Interviewer: What is the target?

Designer: It is the UPF0125 protein HC809_12565 from Gammaproteobacteria, or possibly one domain of it. The binder is a nanobody.

Interviewer: Here is the target sequence: MSAIHIEVVFAKPERQWVVELELAAGATVNDALRAVAQREGFRELDLNAKTVGVWGRVIEDRMHVLADEDRVEIYRELTTDPMTARRERAAANQRRR

And here is the starting nanobody: EVQLQASGGGLVQAGGSLRLSCAASRSIFSDNVMGWYRQAPGKQRELVASILSGGTTYYPDSVKGRFAISRDNAENTVYLQMNSLKPEDTAVYYCNTLTLDFEIFWGQGTQVTVSS

In silico complex, binder last:
């Protein structure tokens, strides 16, 4: 039984969180996300709701099988939700004052 | 705030070609990953092409050799050339961009319908 070595990364403009994992061959995106769910930087995210990908490619099927040296990436999606957009504009305006 | 507008969809007979365009409302392409995705009714959205900032492209086997992604950074536009279209390519096509700090933006979709 071979192992694969992968990273899980979440990033903001000011900071990144990176976790390196060793998983069994055949591990999926979902397996990687479960492995980091309680780690600093990740435990405060609703991982079930996040857009995720591998090397810049969005993966919607979380049963996608990972290859050795894959990087699982958790993205910040700019939503078209009016409530979210209003909150972000309000916060930005406060910082400028 | 970045908005992406995909266009160029339509109805085409099998074996035909279409060229999709996706224009950004702002110049954000220099270091971004750009991609094209599609979603057929009742299915998950799937990748059909991506292009990295350095120009490296990726295609899944289902479209490799038939689809080509390209980018024009001066026009803030990414293209998808689709050749040898099949009924199975029928879907709404979306473009996206991904920044270096993992901020992702999606365009509105454009319908592609391939008739037999």
């Amino acid at each position: 039984m071979s192992a694969i070595h992968i990273e899980v990364v979440f990033a903001k403009p000011e900071r990144q969180w990176v976790v390196e994992l060793e998983l069994a061959a055949g591990a999926t995106v979902n397996d990687a996300l479960r492995a980091v769910a309680q780690r600093e930087g990740f435990r405060e995210l609703d991982l079930n709701a996040k857009t995720v990908g591998v090397w810049g490619r969005v993966i919607e099927d979380r049963m996608h099988v990972l290859a050795d040296e894959d990087r699982v990436e958790i993205y910040r999606e700019l939503t078209t939700d009016p409530m979210t957009a209003r909150r972000e504009r309000a916060a930005a305006n406060q910082r400028r004052r | 705030e970045v908005q992406l507008q995909a266009s160029g969809g339509g109805l085409v007979q099998a074996g035909g070609s279409l060229r999709l365009s996706c224009a950004a409302s702002r110049s954000i392409f220099s270091d971004n990953v750009m991609g094209w995705y599609r979603q057929a009714p009742g299915k998950q959205r799937e990748l059909v092409a991506s292009i990295l900032s350095g120009g490296t492209t990726y295609y899944p086997d289902s479209v490799k050799g038939r689809f080509a992604i390209s980018r024009d950074n001066a026009e803030n536009t990414v293209y998808l050339q689709m050749n040898s279209l099949k009924p199975e390519d029928t879907a709404v096509y979306y473009c996206n961009t991904l920044t270096l700090d993992f901020e992702i933006f999606w365009g509105q979709g454009t319908q592609v319908t391939v008739s037999s």

Where do they meet?

Designer: The binder's CDR3 loop lies along the target's strand from Glu73 to Arg76, near Val9 and Ala11, while its framework meets the target's loop around Gly56 to Glu60. Numbering is sequential along each chain, without an antibody scheme. All structures and binding effects here are computed estimates, not measurements.

Interviewer: We compare each variant with the best design so far, the template. Binder Asp31, in CDR1, has no steady target contact. Is Asp31Leu predicted to outperform the starting design?

Designer: Yes, it outperforms and becomes the template. Leucine makes no steady contact either. Elsewhere, binder Ile104 loses a backbone hydrogen bond with target Leu78, and binder Trp106 stops packing against target Glu77. The contacts don't explain the gain.

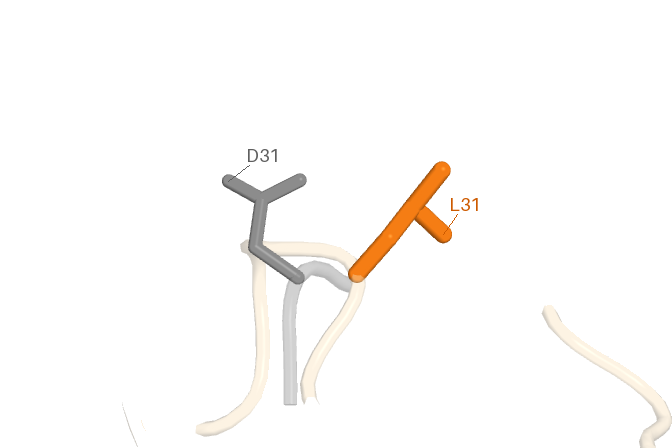
Asp31Leu, with no target residue near enough to draw; close-ups show the old side chain gray, the new one orange and target residues blue. In every panel, a dashed line is a polar contact in that particular model; some don't hold up in repeat predictions, and the text doesn't count them.

Interviewer: Binder Ile104, in CDR3, rests against target Tyr75 and Glu77 and pairs its backbone with Arg76. Describe the predicted binding of Ile104Gln.

Designer: It is far weaker than the template's, with no reliable pose. Isoleucine is hydrophobic and favors an extended backbone, so a flexible, polar glutamine probably undermines both the packing and the pairing.

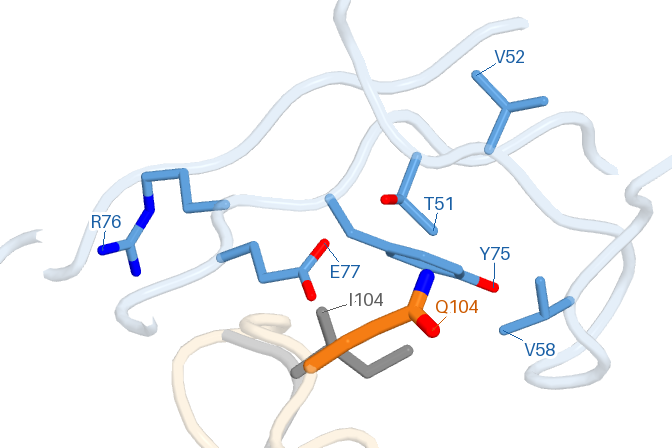
Ile104Gln overlaid on the template's pose, with target Val58, Tyr75, Arg76 and Glu77.

Interviewer: Next door, binder Glu103 touches target Arg76 and Leu78, forming a salt bridge with the arginine. Is Glu103Tyr a predicted help, a hindrance, or neither?

Designer: A hindrance. Tyrosine lies against target Arg76, Glu77 and Leu78 but forms no polar bond with the arginine. Broader contact from a bulky ring apparently doesn't make up for that.

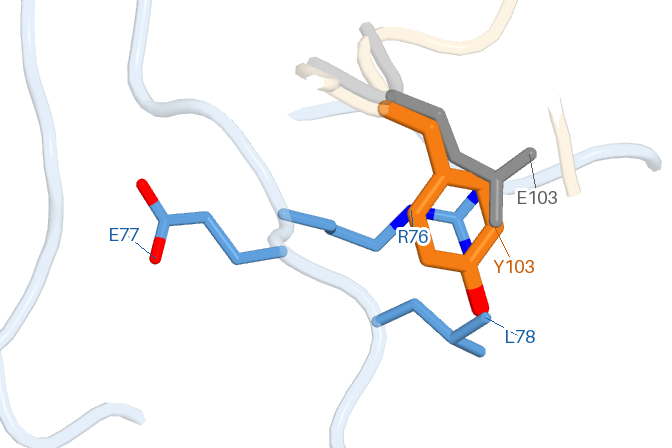
Glu103Tyr beside target Arg76, Glu77 and Leu78.

Interviewer: Is Glu103Thr, replacing the same glutamate, expected to outperform the template?

Designer: No, they perform alike. Threonine touches both target residues and hydrogen bonds to Arg76. Binder Phe102 and Trp106 gain contact with target Arg71 and Pro82 respectively, while binder Asp101 loses its backbone bond to Arg76. A compact polar partner for the arginine seems sufficient, even uncharged. The template keeps glutamate.

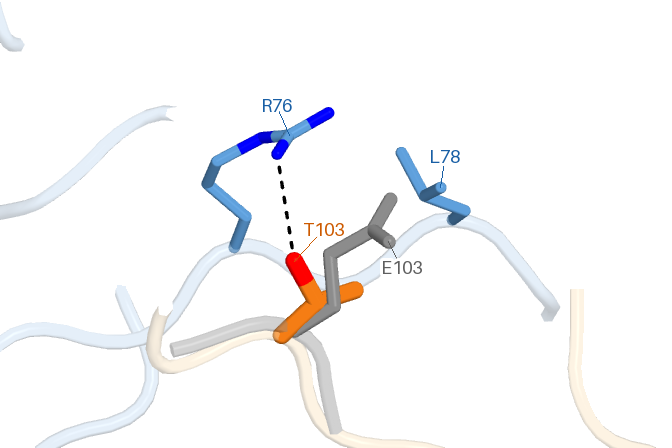
Glu103Thr with target Arg76 and Leu78, the template overlaid on the variant's pose.

Interviewer: Binder Asn96, in CDR3, only grazes target Val58. How does Asn96Asp bind in the model?

Designer: Much more weakly, and it has no dependable placement. The shape hardly changes, so the likely cost is a negative charge in a sheltered spot beside a hydrophobic residue.

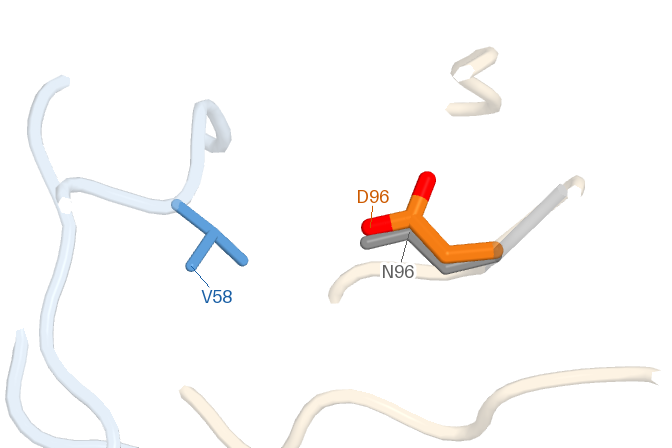
Asn96Asp overlaid on the template's pose, near target Val58.

Interviewer: Binder Leu98, also in CDR3, nestles against target Gly56 and Tyr75. What is the predicted verdict on Leu98Phe?

Designer: A major hindrance, leaving the binding arrangement uncertain. Phenylalanine is still hydrophobic, so I suspect its wider, rigid ring doesn't fit the space leucine fills.

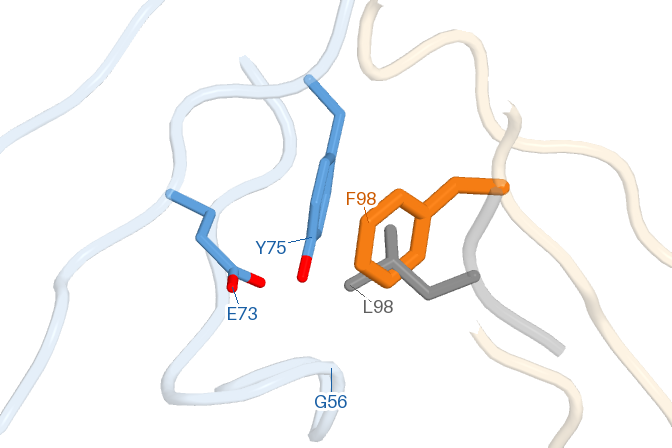
Leu98Phe with target Gly56, Glu73 and Tyr75.

Interviewer: Does Leu98Trp, at that same spot, outperform the template in the prediction?

Designer: No, it underperforms badly, again without a trustworthy pose. Both aromatic replacements suggest there is little spare room between target Gly56 and Tyr75. Leucine stays.

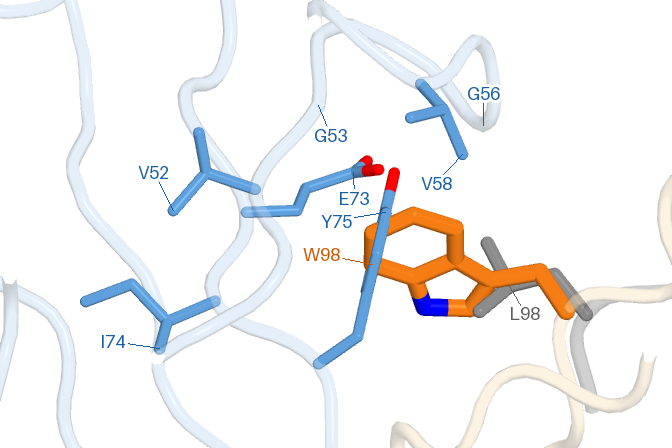
Leu98Trp overlaid on the template's pose, with target residues including Gly56, Val58, Glu73 and Tyr75.

Interviewer: Binder Phe102, in CDR3, contacts target Val9, Ala11, Glu73 and Tyr75, and its backbone pairs with Arg76. Describe the expected binding of Phe102Val.

Designer: It binds far more weakly than the template, and the model cannot place it with confidence. Valine is probably too short to cover a patch spanning two target strands.

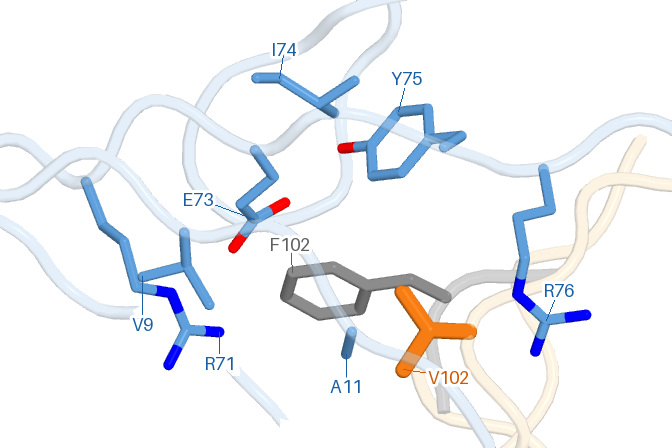
Phe102Val overlaid on the template's pose, with target Val9, Ala11, Glu73, Tyr75 and Arg76.

Interviewer: And Phe102Tyr on that patch: a predicted help, a hindrance, or neither?

Designer: Neither, really. Tyrosine preserves the packing and backbone pairing and adds a hydrogen bond to target Arg71, while binder Asp101 loses touch with target Pro13. The ring seems to do the work, with no net gain from the hydroxyl. Phenylalanine stays.

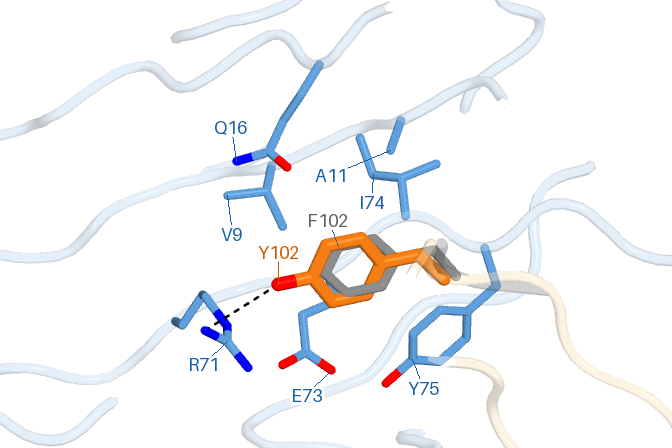
Phe102Tyr with target Val9, Ala11, Arg71, Glu73 and Tyr75.

Interviewer: Is Phe102Glu, replacing the same ring, predicted to outperform the template?

Designer: No, it falls far behind, and no convincing complex emerges. Glutamate removes the ring and would bring negative charge to a partly hydrophobic patch beside target Glu73. Both changes plausibly hurt.

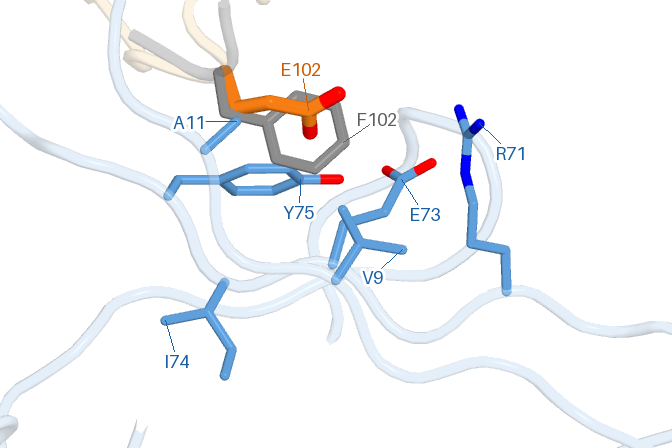
Phe102Glu overlaid on the template's pose, with target Val9, Ala11, Arg71, Glu73 and Tyr75.

Interviewer: In CDR2, binder Ser50 just brushes target Arg57. How is Ser50Tyr expected to bind?

Designer: Much more weakly than the template, with its position unresolved. A light contact needn't mean free space, and tyrosine probably crowds the target's loop.

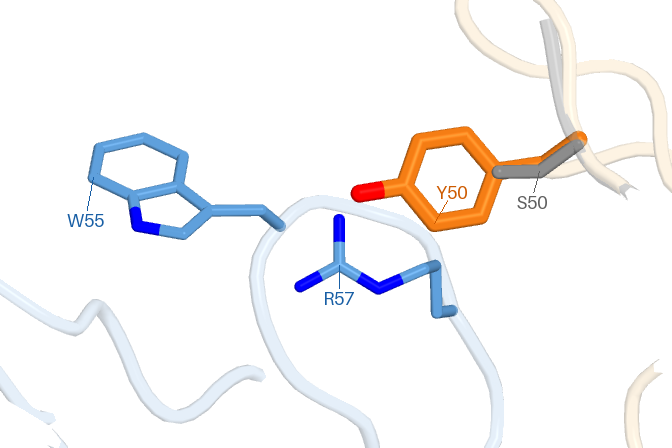
Ser50Tyr overlaid on the template's pose, near target Trp55 and Arg57.

Interviewer: Binder Asp101, in CDR3, touches target Pro13 and holds Arg76 through a salt bridge and a backbone hydrogen bond. Your predicted verdict on Asp101Tyr?

Designer: Neither help nor hindrance, so it isn't carried forward. Tyrosine keeps the proline contact and backbone bond. The salt bridge disappears, as does binder Trp106's hydrogen bond to target Glu77. The charge here appears dispensable.

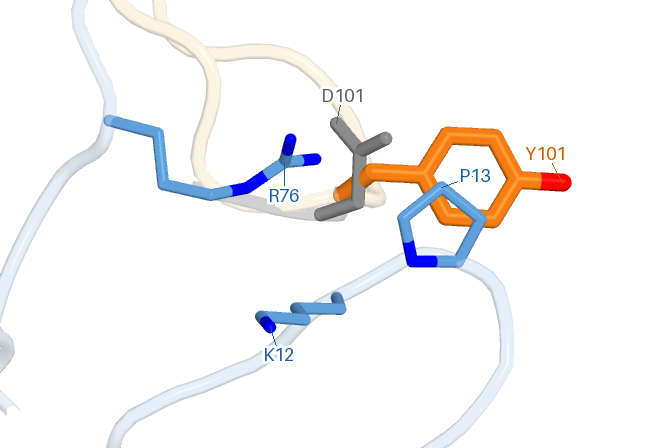
Asp101Tyr beside target Lys12, Pro13 and Arg76.

Interviewer: Return to binder Phe102, on the patch around target Val9 and Tyr75. Is Phe102Ile predicted to outperform the template?

Designer: No, it underperforms by a wide margin and lacks a credible pose. Hydrophobicity alone seems insufficient. Of the side chains tried here, only the flat aromatic ones preserve the modelled interface.

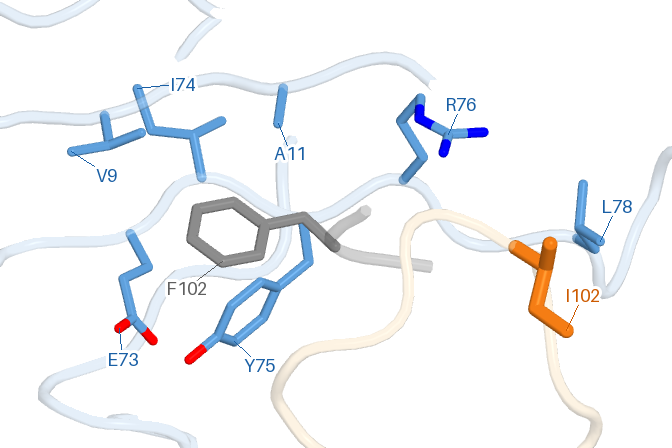
Phe102Ile overlaid on the template's pose, with target Val9, Ala11, Glu73, Tyr75 and Arg76.

Interviewer: Binder Asn32, in CDR1, makes no lasting contact with the target. Describe the predicted binding of Asn32Tyr.

Designer: It binds much more tightly and becomes the template, retaining Asp31Leu. Tyrosine packs against target Gly56 and Glu73 and hydrogen bonds to the Gly56 backbone, Arg71 and Glu73. Its length and hydroxyl, which can both donate and accept hydrogen bonds, likely let it bridge the target's loop and strand. That seems to outweigh the loss of binder Trp106's hydrogen bond to target Glu77.

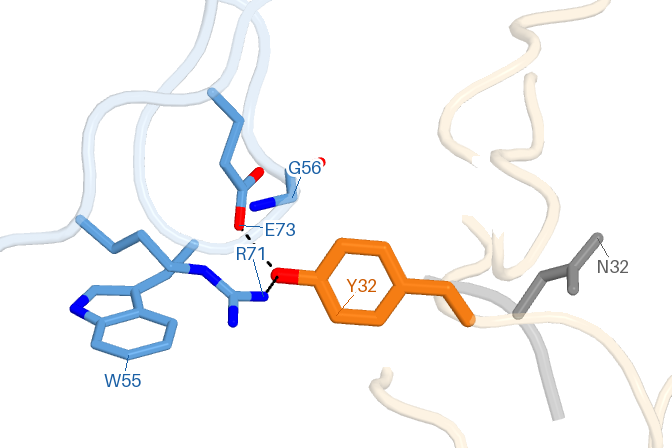
Asn32Tyr with target Trp55, Gly56, Arg71 and Glu73.

Interviewer: On this template, binder Ser50 still only skims target Arg57. Is Ser50Asn a predicted help, a hindrance, or neither?

Designer: Neither, and serine stays. Asparagine adds a hydrogen bond to the backbone of target Gly56, perhaps merely replacing one to water. A modest polar side chain apparently fits where tyrosine does not.

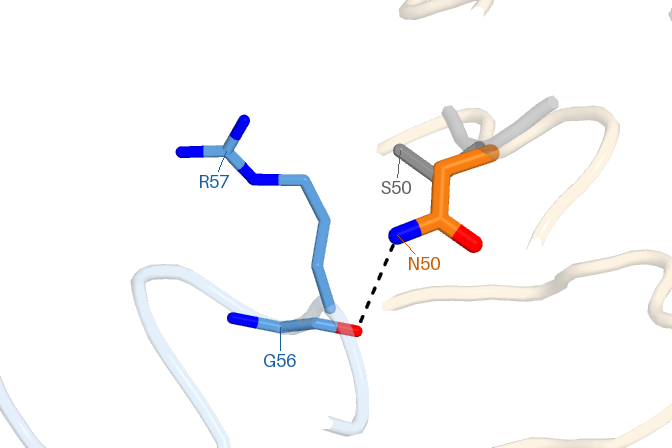
Ser50Asn beside target Gly56 and Arg57.

Interviewer: Binder Asp101 still touches target Pro13 and bonds to Arg76. With Tyr32 present, is Asp101Tyr expected to outperform the template?

Designer: No, they perform alike. Tyrosine rests against target Lys12 and Pro13 and keeps the backbone bond to Arg76, while binder Glu103 regains contact with target Leu78. The added packing may offset the lost salt bridge. Aspartate remains.

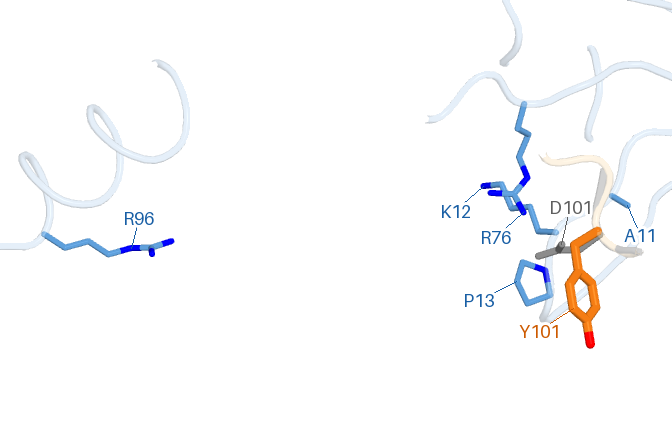
Asp101Tyr with target Ala11, Lys12, Pro13, Arg76 and Arg96.

Interviewer: Binder Tyr58, in CDR2, leans against target Arg57. How does Tyr58Trp bind in the model?

Designer: About as the template does, so tyrosine stays. Tryptophan contacts the same arginine. Either aromatic face probably suits it, and the larger ring finds no additional partner.

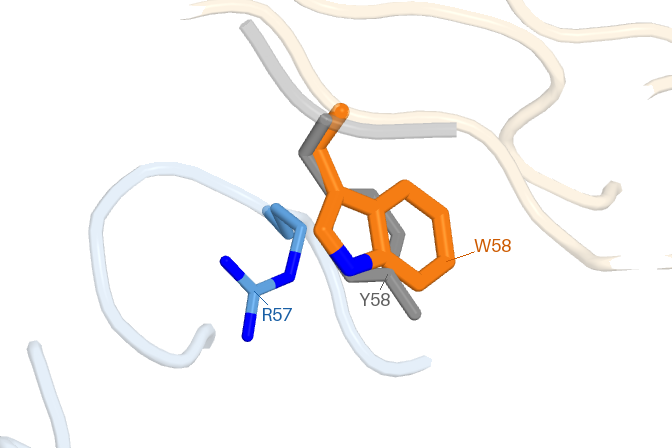
Tyr58Trp beside target Arg57.

Interviewer: Which design comes out best overall?

Designer: Asp31Leu+Asn32Tyr, which has a confidently modelled interface and is predicted to bind far better than the starting nanobody. Its sequence is: EVQLQASGGGLVQAGGSLRLSCAASRSIFSLYVMGWYRQAPGKQRELVASILSGGTTYYPDSVKGRFAISRDNAENTVYLQMNSLKPEDTAVYYCNTLTLDFEIFWGQGTQVTVSS

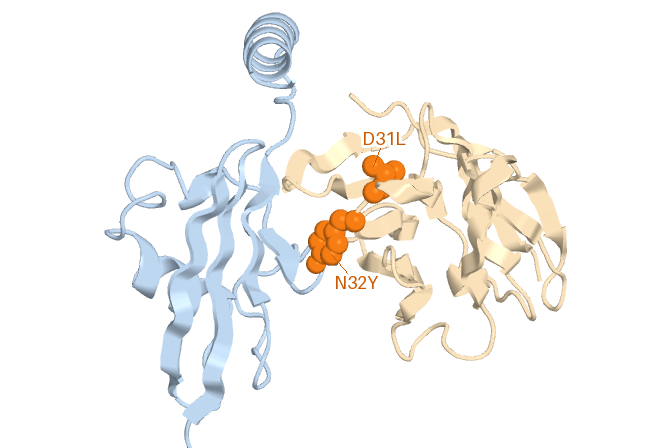
The whole final complex, target pale blue and binder pale orange, with the side chains changed by Asp31Leu+Asn32Tyr as orange spheres.

Interviewer: What does this target want from a binder?

Designer: The predictions favor a CDR3 whose backbone pairs with target Arg76, supported by fitted hydrophobic side chains. That means phenylalanine or tyrosine at binder position 102 over target Val9, Ala11, Glu73 and Tyr75, leucine at 98, and isoleucine at 104. They strongly favor tyrosine at binder position 32, linking target Gly56, Arg71 and Glu73. Leucine at 31 is also preferred, for unclear reasons.

Around that core, the binder's framework Tyr37 and Trp106 contact target Val58, and its Arg45 forms a salt bridge with target Glu60, though no replacement tests these. Binder position 58 accepts tyrosine or tryptophan, 50 serine or asparagine, 101 aspartate or tyrosine, and 103 glutamate or threonine. Neither salt bridge to target Arg76 looks essential individually.

On the binder, the predictions argue against losing the ring at 102, placing large aromatics at 50 or 98, and introducing aspartate at 96 or glutamine at 104. Tyrosine at 103 carries a smaller but clear predicted penalty.